Designing a nanobody against dihydrolipoamide acyltransferase

An arginine near the start of the chain stands out at this site on dihydrolipoamide acyltransferase from Betaproteobacteria. It lies on a strand, among hydrophobic and charged neighbors. All structures and binding changes described here are computed, not measured.

The target: MSRIVEVRIPKFPECWDSCGNCANGEVVVDDVLVLPGDRVEREDNLIVLETGKVALDIPTPSDGRVVELHVAAGDAVNEGQLILTLEIA

The starting nanobody: QVQLVESGGGLVQSGDSLRLSCTASGRTSSIDAYGWYRQAPGKRRELVADILSSGRTNYADSVKGRFTISRDNTKDTVYLQMNSLKPEDTAVYYCNALLFPDGDDYWGKGTQVTVSS

Structure prediction before any mutation:
Amino acid sequence: MSRIVEVRIPKFPECWDSCGNCANGEVVVDDVLVLPGDRVEREDNLIVLETGKVALDIPTPSDGRVVELHVAAGDAVNEGQLILTLEIA
Amino acid sequence: QVQLVESGGGLVQSGDSLRLSCTASGRTSSIDAYGWYRQAPGKRRELVADILSSGRTNYADSVKGRFTISRDNTKDTVYLQMNSLKPEDTAVYYCNALLFPDGDDYWGKGTQVTVSS
């Protein structure tokens, strides 16, 4: 049986917390770029976040196959929130 | 580095229970998941159960309803409660710690479980 891991919203760079060009409010999912069953390679983008000032692409940290999506466009999200589950070797 | 030490294996009869323990030391705060794998003679090592830092658990179909994985974060210890053991459960059981996404995984030396009929 393959191992399934959880891919989560990463800790944002300092710009998110301290920069005037970064989010100072609610962060929402602007787009989901993958579907269940998709194969992804490390660095492929999974979702786009809208911060009110900039759009941020969130890449997969690993190769794998998308199993379940846990976010949708329009969802408000925080650091550490589950994006999707990924089947890895 | 992470080091894993298993205990609790042994020889039992069909229908008996055993509880395996695995204690982690080192960079335990970086562990995303613990897993129990097993390897029977002549077979590939297979994942039996895992538990993620989120508390999510997964089980192989062959052990669902009989085995339970749990963890005690205050002791950096993961457990596998194995009930209703069958001869087919005979294997060396290995503890695994996964450092996803930023690291490799780590393995214990294994503990033998033998189930006689």
């Amino acid at each position: 049986m393959s191992r399934i891991v959880e891919v989560r919203i990463p800790k944002f760079p300092e710009c998110w917390d301290s920069c005037g060009n970064c989010a100072n409010g609610e962060v929402v999912v602007d787009d989901v770029l993958v579907l269940p069953g998709d194969r992804v390679e490390r660095e492929d983008n999974l979702i786009v976040l809208e911060t009110g000032k900039v759009a941020l692409d969130i890449p997969t940290p690993s190769d794998g196959r998308v199993v379940e999506l846990h976010v949708a466009a329009g969802d408000a999200v925080n650091e550490g929130q589950l994006i999707l589950t990924l089947e890895i070797a | 580095q992470v080091q894993l030490v298993e205990s609790g294996g042994g020889l039992v009869q069909s229908g008996d229970s055993l509880r395996l323990s695995c204690t982690a030391s080192g960079r335990t705060s970086s562990i995303d998941a613990y897993g129990w794998y097993r390897q029977a003679p002549g077979k590939r090592r297979e994942l039996v159960a895992d538990i993620l830092s989120s508390g999510r658990t997964n089980y192989a179909d062959s052990v669902k309803g009989r085995f339970t994985i749990s963890r005690d974060n205050t002791k950096d210890t993961v457990y596998l409660q194995m009930n209703s053991l069958k001869p087919e459960d005979t294997a060396v059981y290995y503890c695994n710690a996964l450092l996803f996404p930023d690291g490799d995984d780590y393995w214990g030396k294994g503990t033998q479980v033998t189930v006689s009929s």

Numbering runs sequentially along each chain, not by an antibody scheme. The arginine is target R3, which meets the binder's Y37, L47, D50, N96 and L98. Binder L52 and S54 contact target E6, while F100 and P101 lie around target P61. Each trial mutates the best binder so far, called the template.

Q: CDR2 residues N58 and Y59 graze target M1, and N58 also brushes target I4. What does N58->I + Y59->E do to binding?

A: It strengthens predicted binding, and both mutations enter the template. I58 packs against target I4, E59 makes no lasting contact, and binder S53 gains a backbone hydrogen bond to target E6. Pairing two isoleucines plausibly helps, though neither mutation is tested alone.

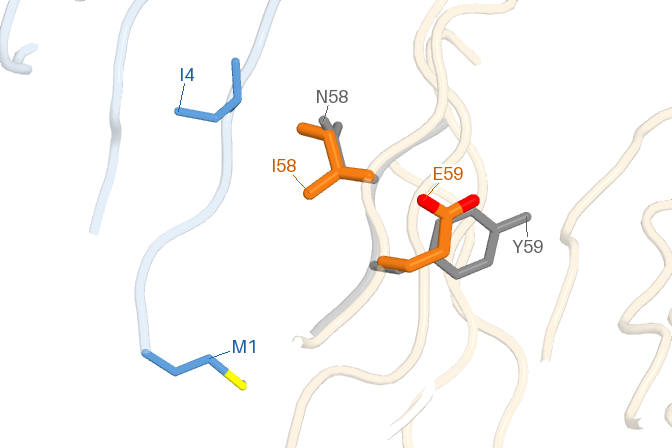
N58->I + Y59->E beside target M1 and I4, with old side chains gray, new ones orange and target residues blue. The close-ups each come from a single predicted structure, whose polar contacts are dashed; the description keeps to bonds found in a majority of the models.

Q: G103 in CDR3 has no stable contact with the target. If we make G103->L, do we lose affinity?

A: No, predicted affinity rises greatly, and L103 joins the template. It settles against target V5 and P61, probably covering hydrophobic surface that glycine cannot reach. The pose shifts: binder F100 leaves target V5 and V7, and binder D32 forms a salt bridge with target R8.

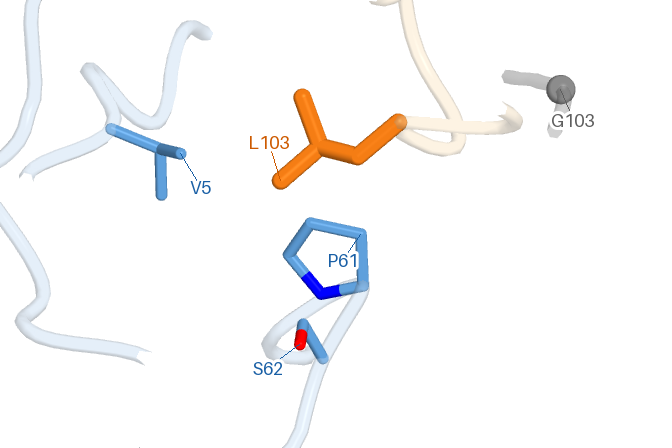
G103->L near target V5, P61 and S62, with the old binder laid onto the new pose.

Q: G35 in CDR1 skims target R3, while D50 in CDR2 lies against that arginine and forms a salt bridge with it. Could G35->R + D50->E boost binding?

A: No, predicted binding drops sharply, and the template stands. The variant finds no dependable placement. A bulky positive residue may crowd and repel target R3, or the longer acid may overshoot it.

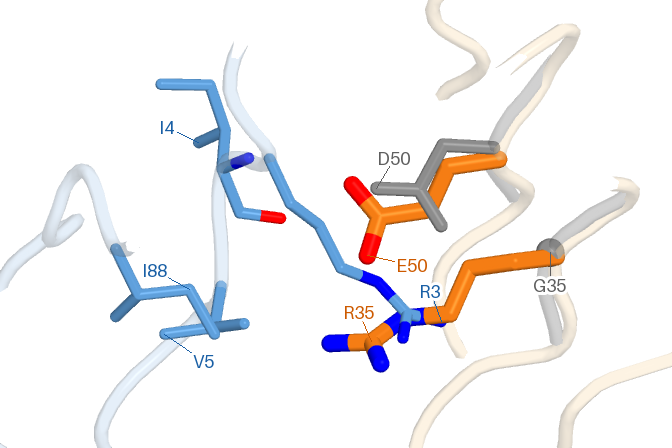
G35->R + D50->E laid onto the earlier pose, with target R3, I4, V5 and I88.

Q: Y34 in CDR1 only brushes target R3, and N96 in CDR3 hydrogen-bonds to it. Where does Y34->N + N96->D stand relative to the template?

A: Ahead in predicted binding, so both mutations carry forward. N34 remains peripheral, while D96 makes a salt bridge with target R3. Adding negative charge with little change in shape is the likely benefit, although N34 may contribute.

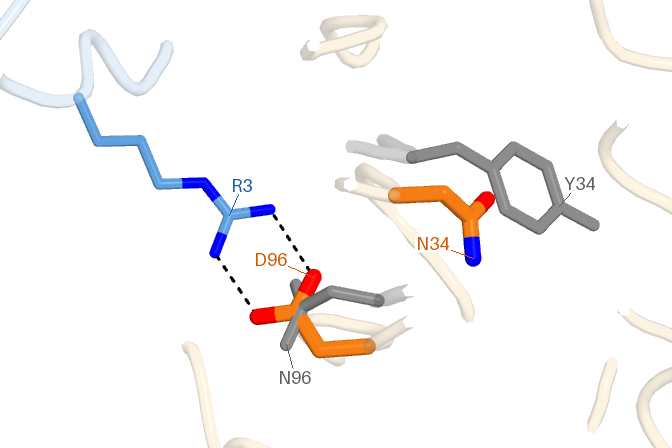
Y34->N + N96->D around target R3.

Q: I58 now rests on target M1 and I4, while D102 in CDR3 grazes target R42 and P61. Does I58->D + D102->S make the binder stickier?

A: No, it is predicted to be much less sticky. S102 stays marginal, and D58 keeps target M1 but loses I4. Binder S53 and S54 also lose hydrogen bonds to target E6. A charge on this hydrophobic patch may unsettle CDR2, though both mutations remain suspects.

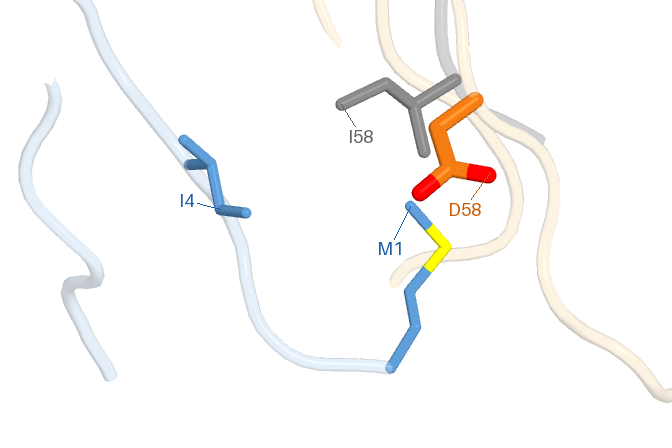
I58->D beside target M1 and I4.

Q: L103 sits against target V5 and P61. Does L103->G undermine what the template does well?

A: Yes, predicted binding suffers badly. Those contacts vanish, the pose shifts, and binder D32 loses target R8. A new salt bridge from binder R56 to target E68 does not compensate. This reversal supports the idea that leucine anchors the pose.

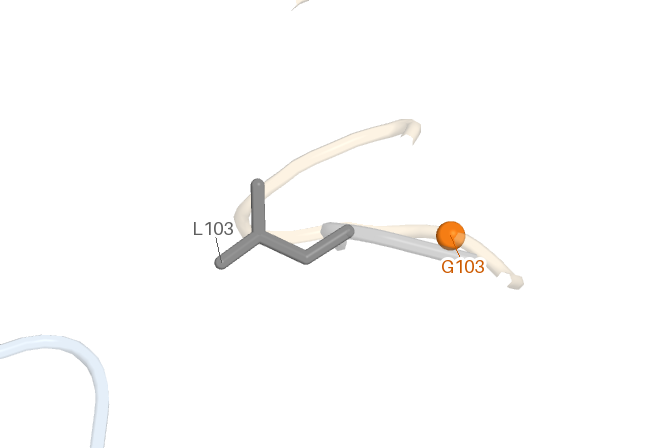
L103->G, with the old binder laid onto the new pose and no target residue close enough to draw.

Q: D50 pairs with target R3, and L103 covers target V5 and P61. What does D50->I + L103->F do to binding?

A: It greatly weakens predicted binding, leaving no convincing arrangement of the complex. Isoleucine cannot make the salt bridge, and phenylalanine may be too large, but we cannot separate their effects.

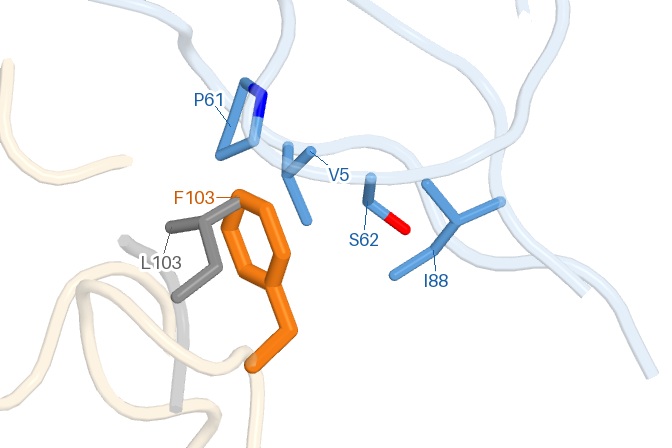
L103->F near target V5, P61, S62 and I88.

Q: L52 in CDR2 leans on target E6. If we make L52->G, do we lose affinity?

A: Yes, computed affinity falls steeply. G52 has no persistent contact, binder S53 loses its backbone hydrogen bond to target E6, and binder D32 ends up near that like-charged glutamate. Leucine probably helps hold the loop in position around it.

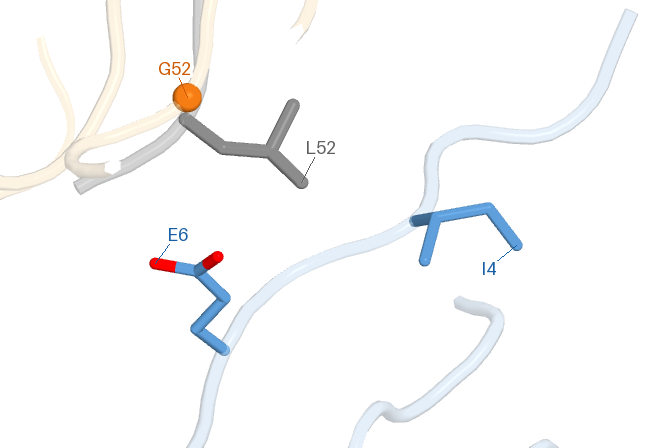
L52->G beside target I4 and E6.

Q: In the template, D50 bridges to target R3 and L52 rests on target E6. Could D50->E + L52->G boost binding?

A: No, predicted binding is far weaker, and the binder's placement is uncertain. G52 is already costly alone, so this says little about glutamate at 50.

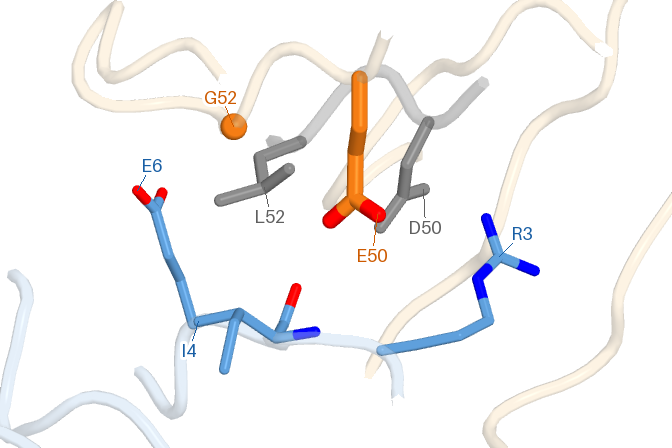
D50->E + L52->G near target R3, I4 and E6.

Q: Consider L52 against target E6 again. Where does L52->I stand relative to the template?

A: Far behind in predicted binding. I52 only skims target I4 and E6, and binder S53 and S54 lose hydrogen bonds to that glutamate. Isoleucine matches leucine in size but branches nearer the backbone, so shape seems to matter.

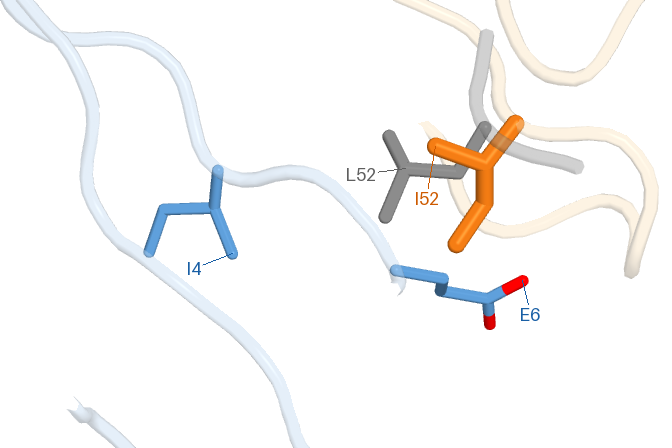
L52->I beside target I4 and E6.

Q: D32 in CDR1 forms a salt bridge with target R8. Does D32->R make the binder stickier?

A: No, the prediction is much less sticky, with no reliable binding geometry. The longer, positive side chain probably replaces attraction to target R8 with repulsion.

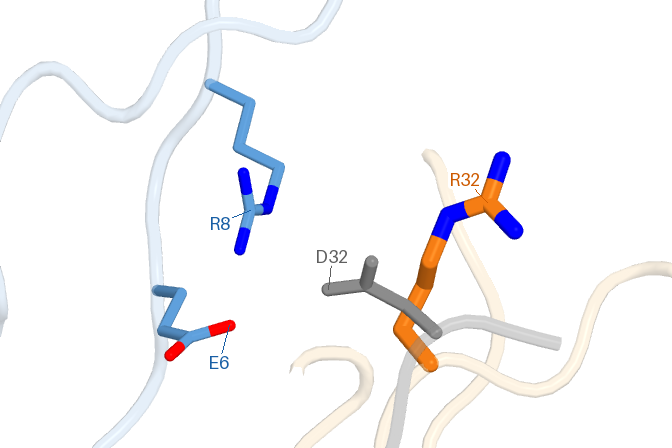
D32->R near target E6 and R8.

Q: D32 pairs with target R8, while E59 grazes target M1. Does D32->T + E59->I undermine the template?

A: Yes, predicted binding falls a long way. T32 merely brushes target E6, and I59 holds no contact. Binder R56 finds target E68, but S53, I58 and P101 each lose a contact. The missing salt bridge to target R8 is a likely cause, consistent with the previous trial, though I59 could share the blame.

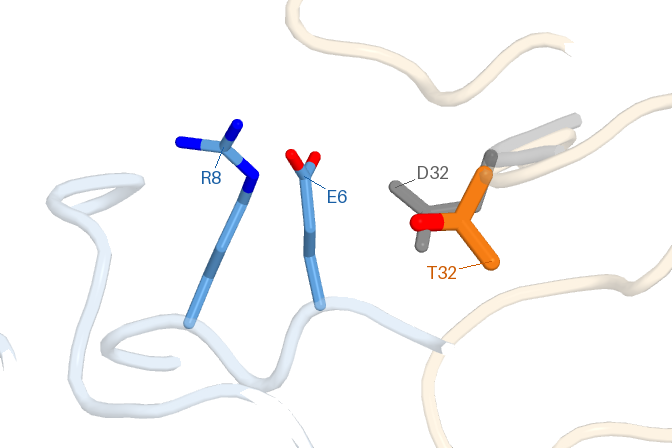
D32->T near target E6 and R8.

Q: F100 in CDR3 now lies across target R8, I9 and P10, while D102 skims target R42 and P61. What does F100->G + D102->A do to binding?

A: It weakens predicted binding. G100 loses contact, and A102 stays peripheral. Binder D32 also releases target R8, and P101 leaves target P10. The ring may support these neighbors, though the pair does not isolate its role.

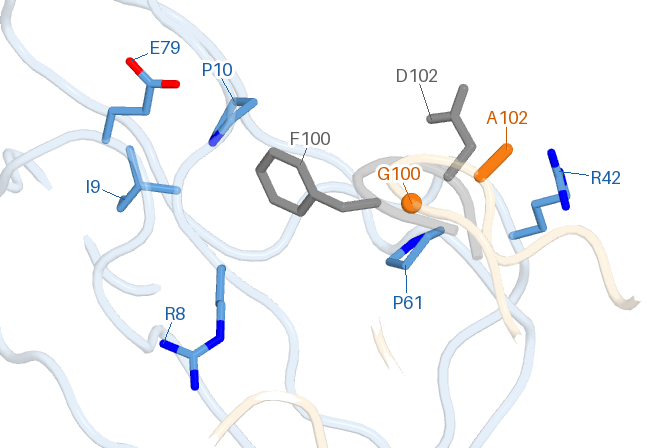
F100->G + D102->A with target R8, I9, P10, R42, P61 and E79.

Q: L52 still rests on target E6. If we make L52->M, do we lose affinity?

A: Yes, predicted affinity falls, though less than with glycine or isoleucine. M52 packs against both target I4 and E6, so the contacts do not explain the loss. Its flexibility may make it a poorer brace.

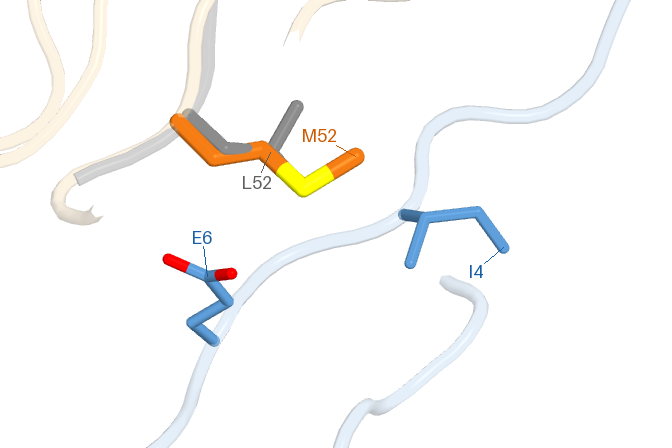
L52->M beside target I4 and E6.

Q: S54 in CDR2 hydrogen-bonds to target E6 through backbone and side chain, and F100 covers target R8, I9 and P10. Could S54->E + F100->I boost binding?

A: No, predicted binding is greatly reduced, and no trustworthy pose emerges. E54 may repel target E6, and isoleucine lacks the ring's broad face. Either could be responsible.

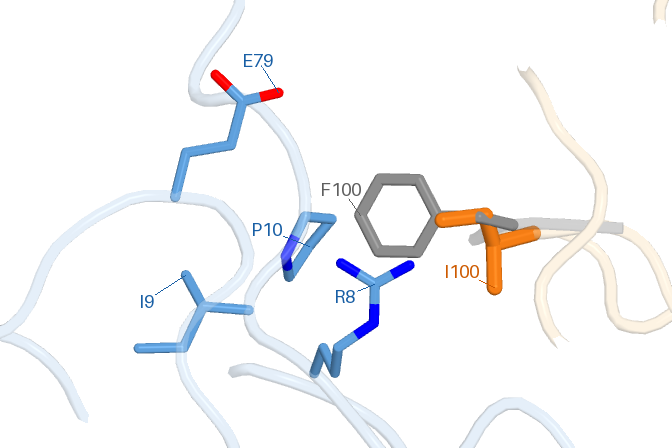
F100->I laid onto the earlier pose, with target R8, I9, P10 and E79.

Q: With F100 lying on target R8, I9 and P10, where does F100->K stand relative to the template?

A: Behind in predicted binding. K100 makes no lasting contact. Binder D102 gains a salt bridge to target R42, but D32 and P101 lose their partners, as they do in the G100 variant. This suggests that the ring organizes this end of the interface.

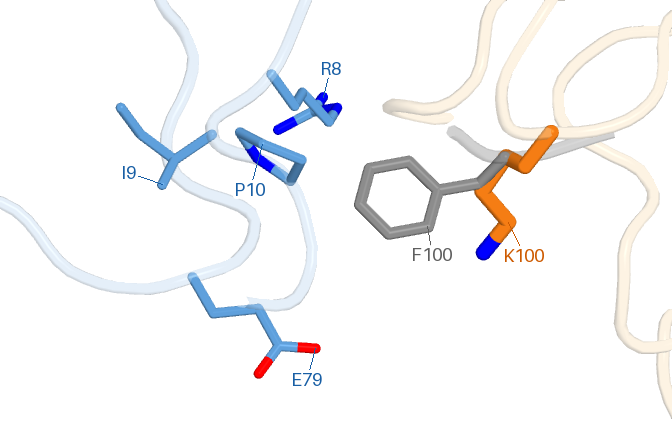
F100->K near target R8, I9, P10 and E79.

The best design is the template from the fourth trial, carrying Y34->N + N58->I + Y59->E + N96->D + G103->L. Its modelled interface is well defined, and its predicted binding is far better than the starting nanobody's.

The final nanobody: QVQLVESGGGLVQSGDSLRLSCTASGRTSSIDANGWYRQAPGKRRELVADILSSGRTIEADSVKGRFTISRDNTKDTVYLQMNSLKPEDTAVYYCDALLFPDLDDYWGKGTQVTVSS

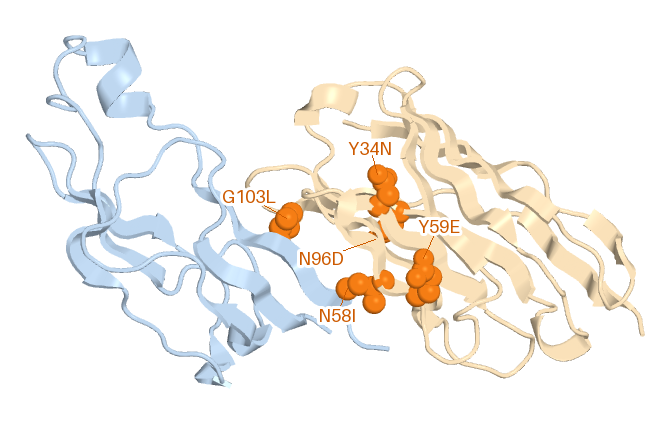
The final complex, with the target pale blue, the binder pale orange and side chains that differ from the start as orange spheres.

The predictions favor short acids facing the target's arginines: binder D50 and D96 at target R3, supported by Y37, L47 and L98, and binder D32 at target R8. Position 50 never changes alone, so its exact requirement is less certain. Target E6 is best served by hydrogen bonds from binder S53 and S54, with leucine specifically at 52.

They also favor hydrophobic cover: binder I58 on target M1 and I4, L103 on target V5 and P61, and the F100 ring across target R8, I9 and P10. They argue against glycine at 52 or 103, isoleucine or methionine at 52, and positive charge at 32 or 100. On evidence from paired mutations only, they also discourage arginine at 35, glycine at 100, and acids at 54 or 58.